The target is an Immunity MXAN-0049 protein domain-containing bacterial protein.

Target sequence: MSERSDEYELSIDGLPPDIERLDLYFDSGNRITDNVDTIDVPYELYPEEYFVDNIIAPTRLGLLINKKVKAIFDSLDIKNIQYLNVRLLEKNTQSINQNYYIANVVGKYACVDKEASKLELFDDGDIQFINKLVLNINNGKDYGHIFRLSEFPSILIISDLLKTALAQNNVAGFKIYKPELFSL

Starting minibinder sequence: MKRFKEYLALAKEFIEEFKKNPEKPKFQKKNKVGKLEKNEDGSLKLKINFFDKGRLLDALEIDL

Folding the sequences together gives this model.
Amino acid sequence: MSERSDEYELSIDGLPPDIERLDLYFDSGNRITDNVDTIDVPYELYPEEYFVDNIIAPTRLGLLINKKVKAIFDSLDIKNIQYLNVRLLEKNTQSINQNYYIANVVGKYACVDKEASKLELFDDGDIQFINKLVLNINNGKDYGHIFRLSEFPSILIISDLLKTALAQNNVAGFKIYKPELFSL
Amino acid sequence: MKRFKEYLALAKEFIEEFKKNPEKPKFQKKNKVGKLEKNEDGSLKLKINFFDKGRLLDALEIDL
């Protein structure tokens, strides 16, 4: 029963100016080649809100994760993540938090079973809503522990091993679903 | 919270459109697509997906 406690978890509700100005996308599955090392991310911390290991943010920002989550990814030898340093800048106090990274998950695979999934599409075939997600996984292919769907890159798929590692370390801030229970 | 108030106003707008046209399954306004969906207990929720250049920008879900 995490929904009530989740309402006080810090989230980012807009795109940082640097991201818009530099036309950066950390949710495409593509590596950023720009010469950018650090991103300033403004935030506003309301009363009773608190920091969590994964901060929910616009999908274009990729994952916004702390050193604890990065250490878990490193322990699993995950090599397909491009990390950028983050300076979280509190709007009212000007406080700076540097314990977080943007994690750009690089790599996407086309594995949505479009016939078995329940999808609503735009006229051009792009996905509008996902009512039921069914994956067609190739057992001979190594997807790694985390990847993006080519058909809808804002969605991340994780391995059971990564899911277990996150749970064992009491990582807060992720919403993890079996594909068939996922909707968007 | 500027974005919170924007989302509430948008939700009210979509709800009013669904009241006017109860037979429509979806309503699209600019880069936003909304629909009503039933929860397992029979209650309704409003889902709105926001797009930018064919990419999902944001997703909003409100139990009604």

All structures and binding effects described here are predicted by computation rather than measured in a laboratory.

For R55->Q, the prediction is that binding is sharply down. In the starting design, R55 on binder strand 4 lies against target Y25 and forms a salt bridge with target D27. Glutamine is shorter and uncharged, and the variant cannot be placed reliably on the target. The reach of arginine, its charge or both appear to matter here.

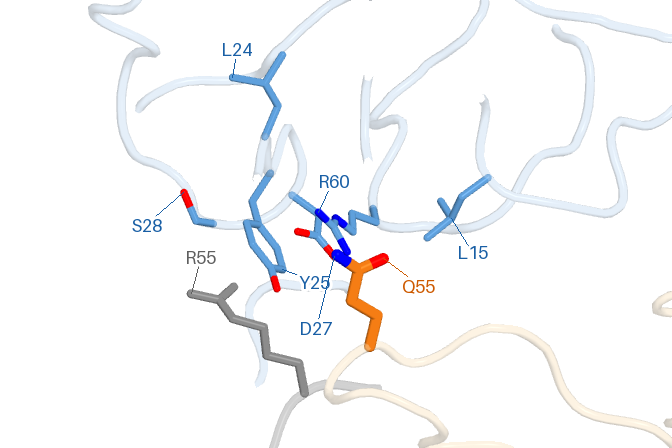
R55->Q is overlaid on the earlier pose near target Y25 and D27, with the old side chain gray, the new one orange and target residues blue. In every panel, a dashed line is a polar contact in that particular model; some don't hold up in repeat predictions, and the text doesn't count them.

L56->F probably improves binding. Both side chains, on strand 4, contact target F152 and L184, and the larger aromatic ring plausibly fills this hydrophobic site better. This model lacks the backbone hydrogen bond from position 56 to target T59, although later ones retain it. Binder K2 gains contacts with target D13 and E44, while binder K47 loses its hydrogen bond to target S183. The variant becomes the incumbent.

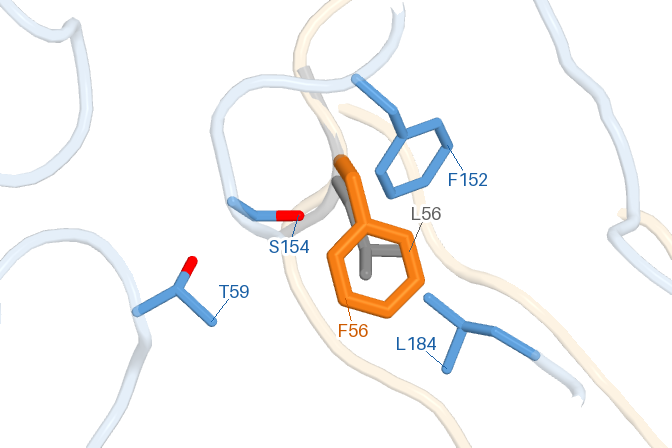
L56->F is shown with target T59, F152, S154 and L184.

Against the incumbent, Q28->S/G34->I/F51->A is predicted to be much weaker. No dependable binding mode emerges. Binder Q28 and G34 only graze the target, whereas F51 on strand 3 rests against target F122, Q128 and F152. Removal of that ring is the likeliest cause, but the three changes are not separated.

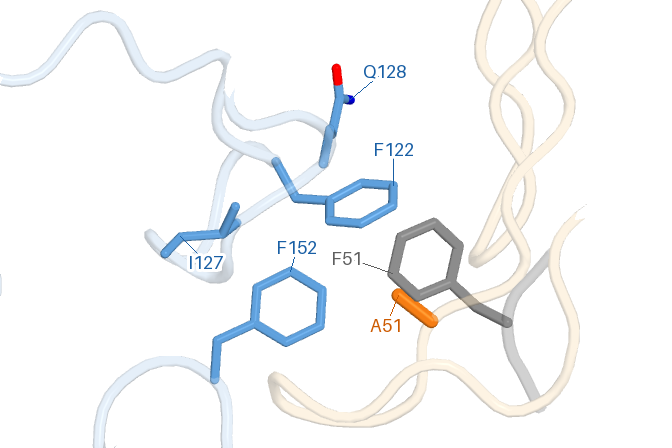
F51->A is shown with target F122, I127, Q128 and F152.

Overall, the K29->L variant is expected to bind no differently. Neither side chain at this strand 1 position makes lasting contact with the target, which probably explains why a charge can be exchanged for a hydrophobic group. The incumbent keeps K29.

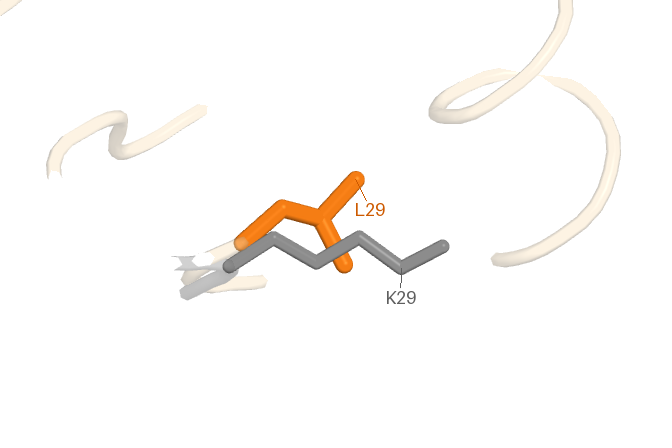
K29->L is shown with no target residue close enough to draw.

The computed effect of E6->K is to boost binding. The glutamate on helix 1 has no persistent partner, but the lysine reaches target D13, and a positive charge should suit that acidic neighborhood better. Binder R3 trades a hydrogen bond to the backbone of D13 for a salt bridge with it, and binder D52 gains a salt bridge with target R60. K6 is carried forward alongside F56.

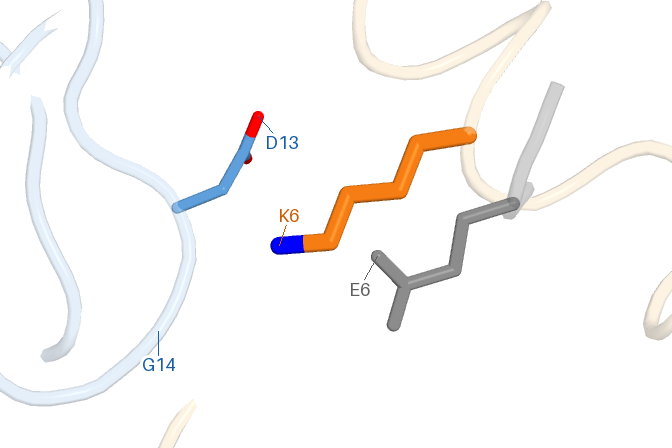
E6->K is shown near target D13 and G14, with the old binder overlaid on the new pose.

The K47->L variant is predicted to be an equivalent binder. K47 on strand 3 hydrogen-bonds to target S183, while leucine only brushes target F129. Binder E37 also comes near the like-charged target E120. The S183 bond therefore seems dispensable, and the incumbent is unchanged.

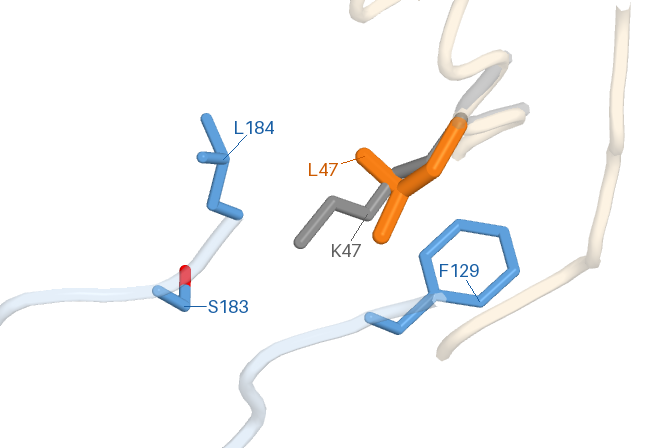
K47->L is shown with target F129, S183 and L184.

For N49->Y, predicted binding is down. N49 on strand 3 touches target F129 and hydrogen-bonds to the backbone of target Q128. Tyrosine keeps the F129 contact and reaches target L184, but gives up the hydrogen bond. Despite some gains elsewhere, binder K26 loses target F129 and binder V33 loses target F122 and Q128, suggesting that the bulky ring unsettles its neighbors. N49 stays.

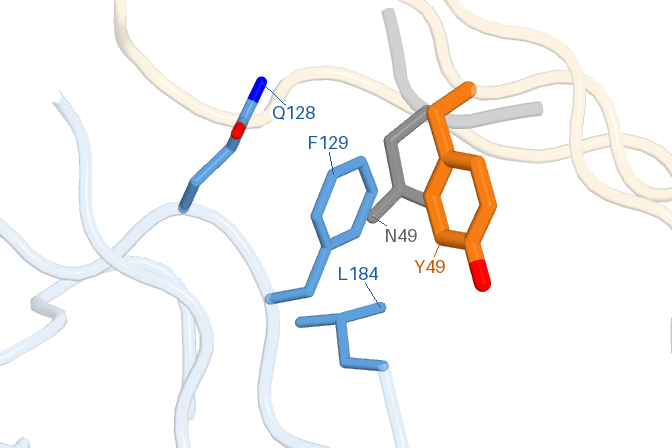
N49->Y is shown with target Q128, F129 and L184.

F56->Q is expected to impair binding severely. In the incumbent, F56 nestles among target T59, F152, S154 and L184, and its backbone hydrogen-bonds to T59. With glutamine, the model finds no convincing placement. The order of phenylalanine, leucine and glutamine suggests that this site rewards hydrophobic bulk and accommodates a polar amide poorly.

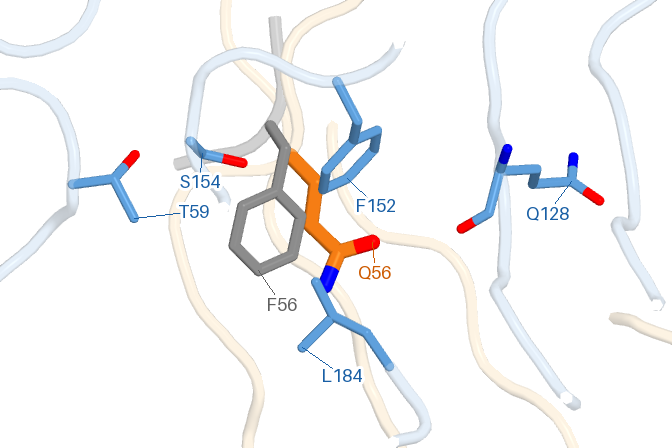
F56->Q is overlaid on the earlier pose among target T59, Q128, F152, S154 and L184.

Relative to the incumbent, K5->E/K30->G/A59->S is computed to be stronger. Position 5 on helix 1 and position 30 in a loop make no sustained target contact before or after, and position 59 on strand 4 only skims target L184. The binder's N-terminus rearranges: M1 takes over target Y46 from K2, which leaves target E49 to contact target Y8 and form a salt bridge with target E7. The changed residues' own contacts do not explain the gain, and none can be credited individually. All three enter the incumbent.

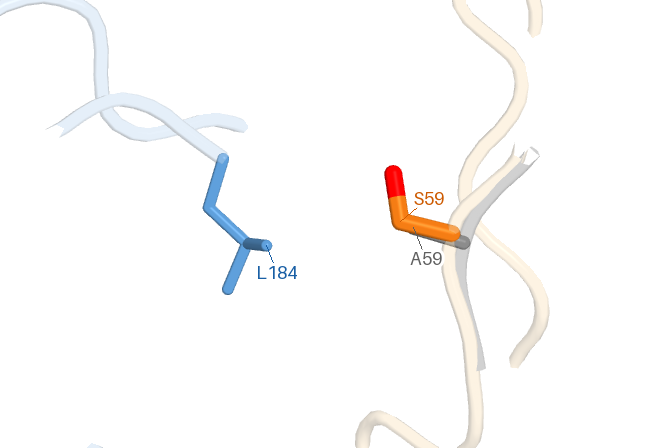
A59->S is shown beside target L184.

Taken together, R3->S/V33->D/R55->L is predicted to bind far more weakly. The variant has no well-defined position on the target. R3 on helix 1 normally forms salt bridges with target D13 and E49, hydrogen-bonds to target S11 and E44, and touches target Y46. Serine is too short to span that network. Aspartate puts a charge where V33 on strand 2 meets target F122, Q128 and F129, and leucine replaces the arginine lying against target Y25. Any of these could contribute.

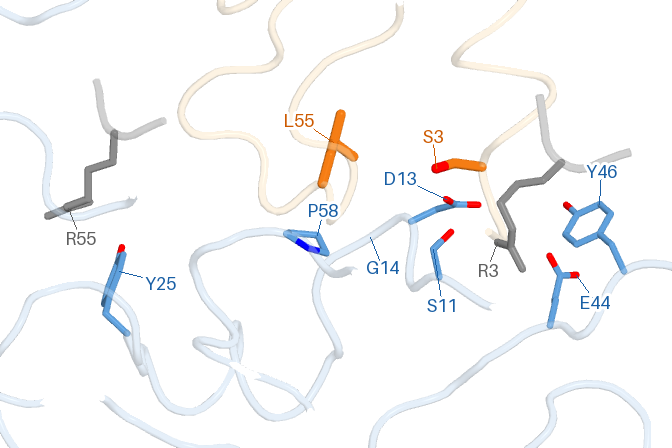
R3->S and R55->L are overlaid on the earlier pose near target S11, D13, Y25, E44 and Y46.

In the model, F51->V greatly reduces binding. Phenylalanine spans target F122 and Q128, whereas valine retains only F122. Several contacts at the binder's N-terminus also disappear. This single change suggests that hydrophobicity alone is insufficient at position 51 and that the size or flat face of the ring is needed, consistent with the earlier alanine-containing variant. F51 is retained.

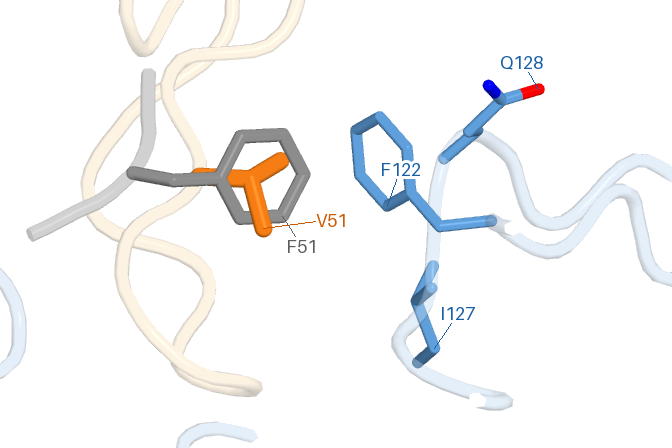
F51->V is shown with target F122, I127 and Q128.

The K6->A/V33->I/K53->G variant is predicted to be a heavily impaired binder. Its placement on the target is unresolved. Alanine removes the salt bridge from K6 to target D13, and isoleucine adds bulk against target F122, Q128 and F129. Glycine may loosen the loop where K53 lightly touches target Y25. The loss of K6 fits its earlier benefit, but the individual effects are unknown.

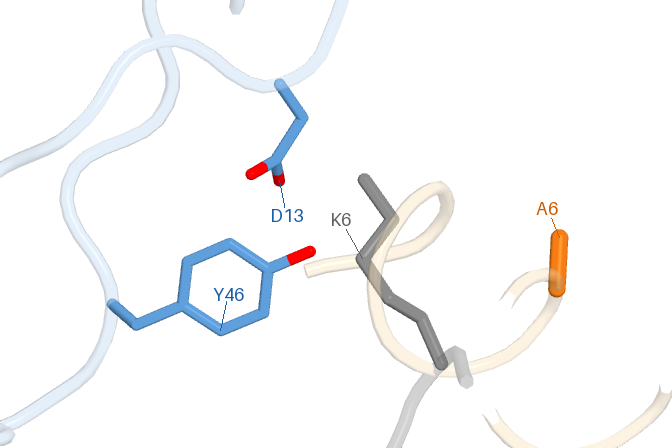
K6->A is overlaid on the earlier pose near target D13 and Y46.

For L57->Y, computed binding is down. Both residues on strand 4 make a main-chain hydrogen bond with target T59, but only leucine sits against target L15 and P58. Binder R3 also loses its hydrogen bonds to target S11 and a contact with target D13. The larger, more polar ring apparently fits this nonpolar spot less well, and L57 stays.

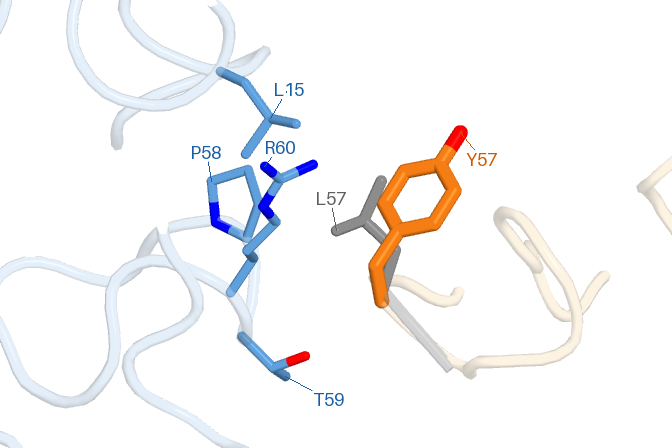
L57->Y is shown with target L15, P58, T59 and R60.

N39->Q/K47->H/D58->G probably makes no difference to binding. Position 39 on strand 2 stays clear of the target. Histidine preserves the contacts K47 now makes with target F129 and L184, but not the hydrogen bond to target S183, which again appears optional. Glycine drops the marginal contacts of D58 with target D13 and P58, and binder L57 loses target L15 and P58 without an evident net cost. None of the changes is kept.

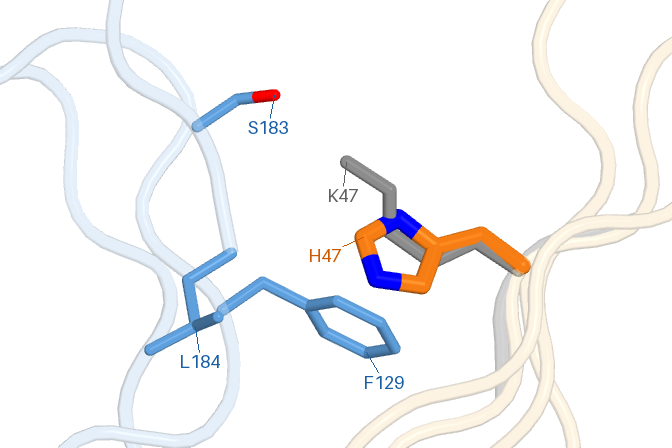
K47->H is shown with target F129, S183 and L184.

Compared with the incumbent, S59->Q is predicted to be equivalent. The longer glutamine makes fuller contact with target L184, while binder K47 loses its contact with that residue and binder K6 sits less closely against target D13. These shifts may offset one another, and S59 remains.

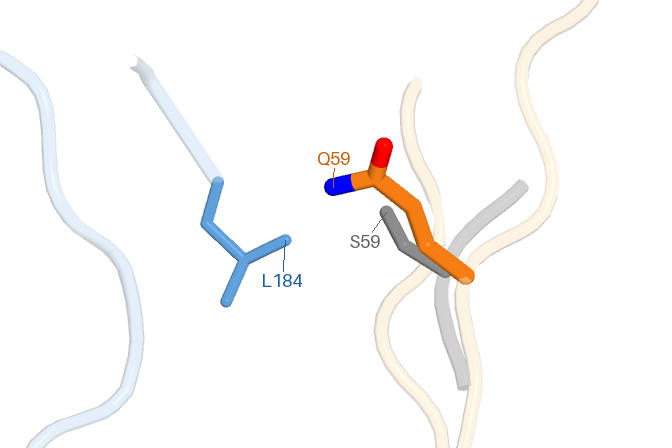
S59->Q is shown beside target L184.

On balance, the N39->I variant is expected to bind more weakly. Neither residue at position 39 engages the target consistently, and the only contact lost is between binder M1 and target Y46. The contacts offer little explanation, although an effect on the binder's own conformation is possible. The incumbent keeps N39.

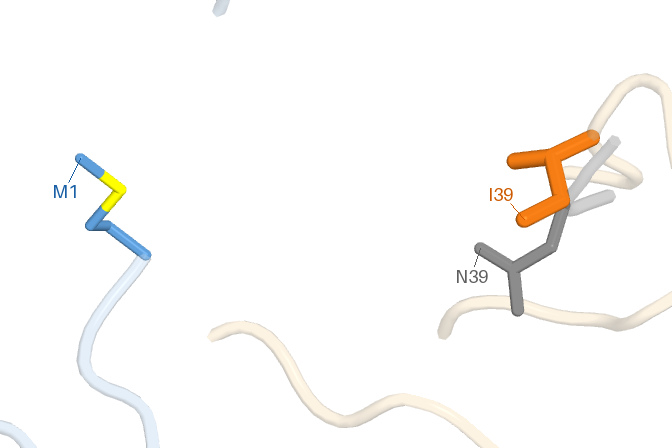
N39->I is shown with target M1.

The predicted effect of M1->V/Q28->F/G54->R is to reduce binding. Valine loses the contact of binder M1 with target Y46, and phenylalanine on strand 1 only grazes target F122 and Q128. Arginine, replacing a loop glycine, contacts target F122 and D126 and forms a salt bridge with target D124. However, binder K2 loses target E7 and Y8, and binder R3 loses a hydrogen bond to target S11. These N-terminal losses may outweigh the gains, though no single change can be blamed. The variant is not adopted.

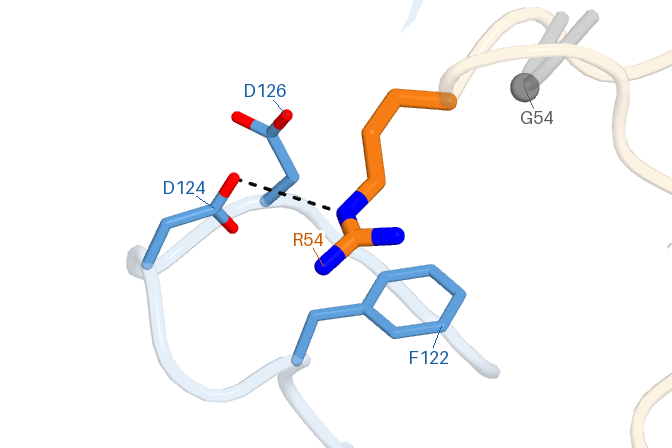
G54->R is shown with target F122, D124 and D126.

The best design overall carries K5->E/E6->K/K30->G/L56->F/A59->S. It is predicted to bind much more strongly than the starting design, and its interface is modelled with confidence.

Final sequence: MKRFEKYLALAKEFIEEFKKNPEKPKFQKGNKVGKLEKNEDGSLKLKINFFDKGRFLDSLEIDL

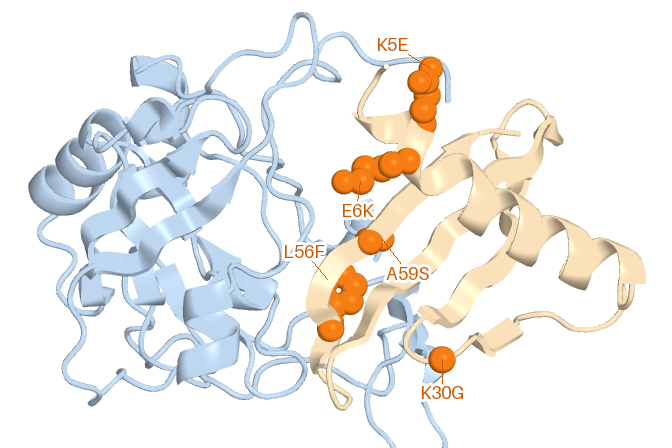
The final complex shows the target in pale blue and the binder in pale orange, with side chains that differ from the start as orange spheres.

The predictions favor a binder that combines a fitted hydrophobic surface with positive charge near the target's acidic residues. Phenylalanine is preferred at binder position 56, against target F152 and L184, and at 51, against target F122 and Q128. Position 57 favors leucine beside target L15 and P58, and 49 favors a compact amide that can hydrogen-bond to the backbone of target Q128. Arginine is favored at 55 beside target Y25, and lysine at 6 beside target D13.

Binder R3 and V33 make extensive contacts and seem worth keeping, although they are changed only in combinations. Binder K26 and K35 form salt bridges with target E120 but are untested. Positions 29, 47 and 59 tolerate the replacements tried.

The predictions argue against a polar residue at 56, a smaller one at 51, tyrosine at 49 or 57, loss of the arginine at 55 and, for unclear reasons, isoleucine at 39. They also give little reason to add contacts that come at the expense of existing ones.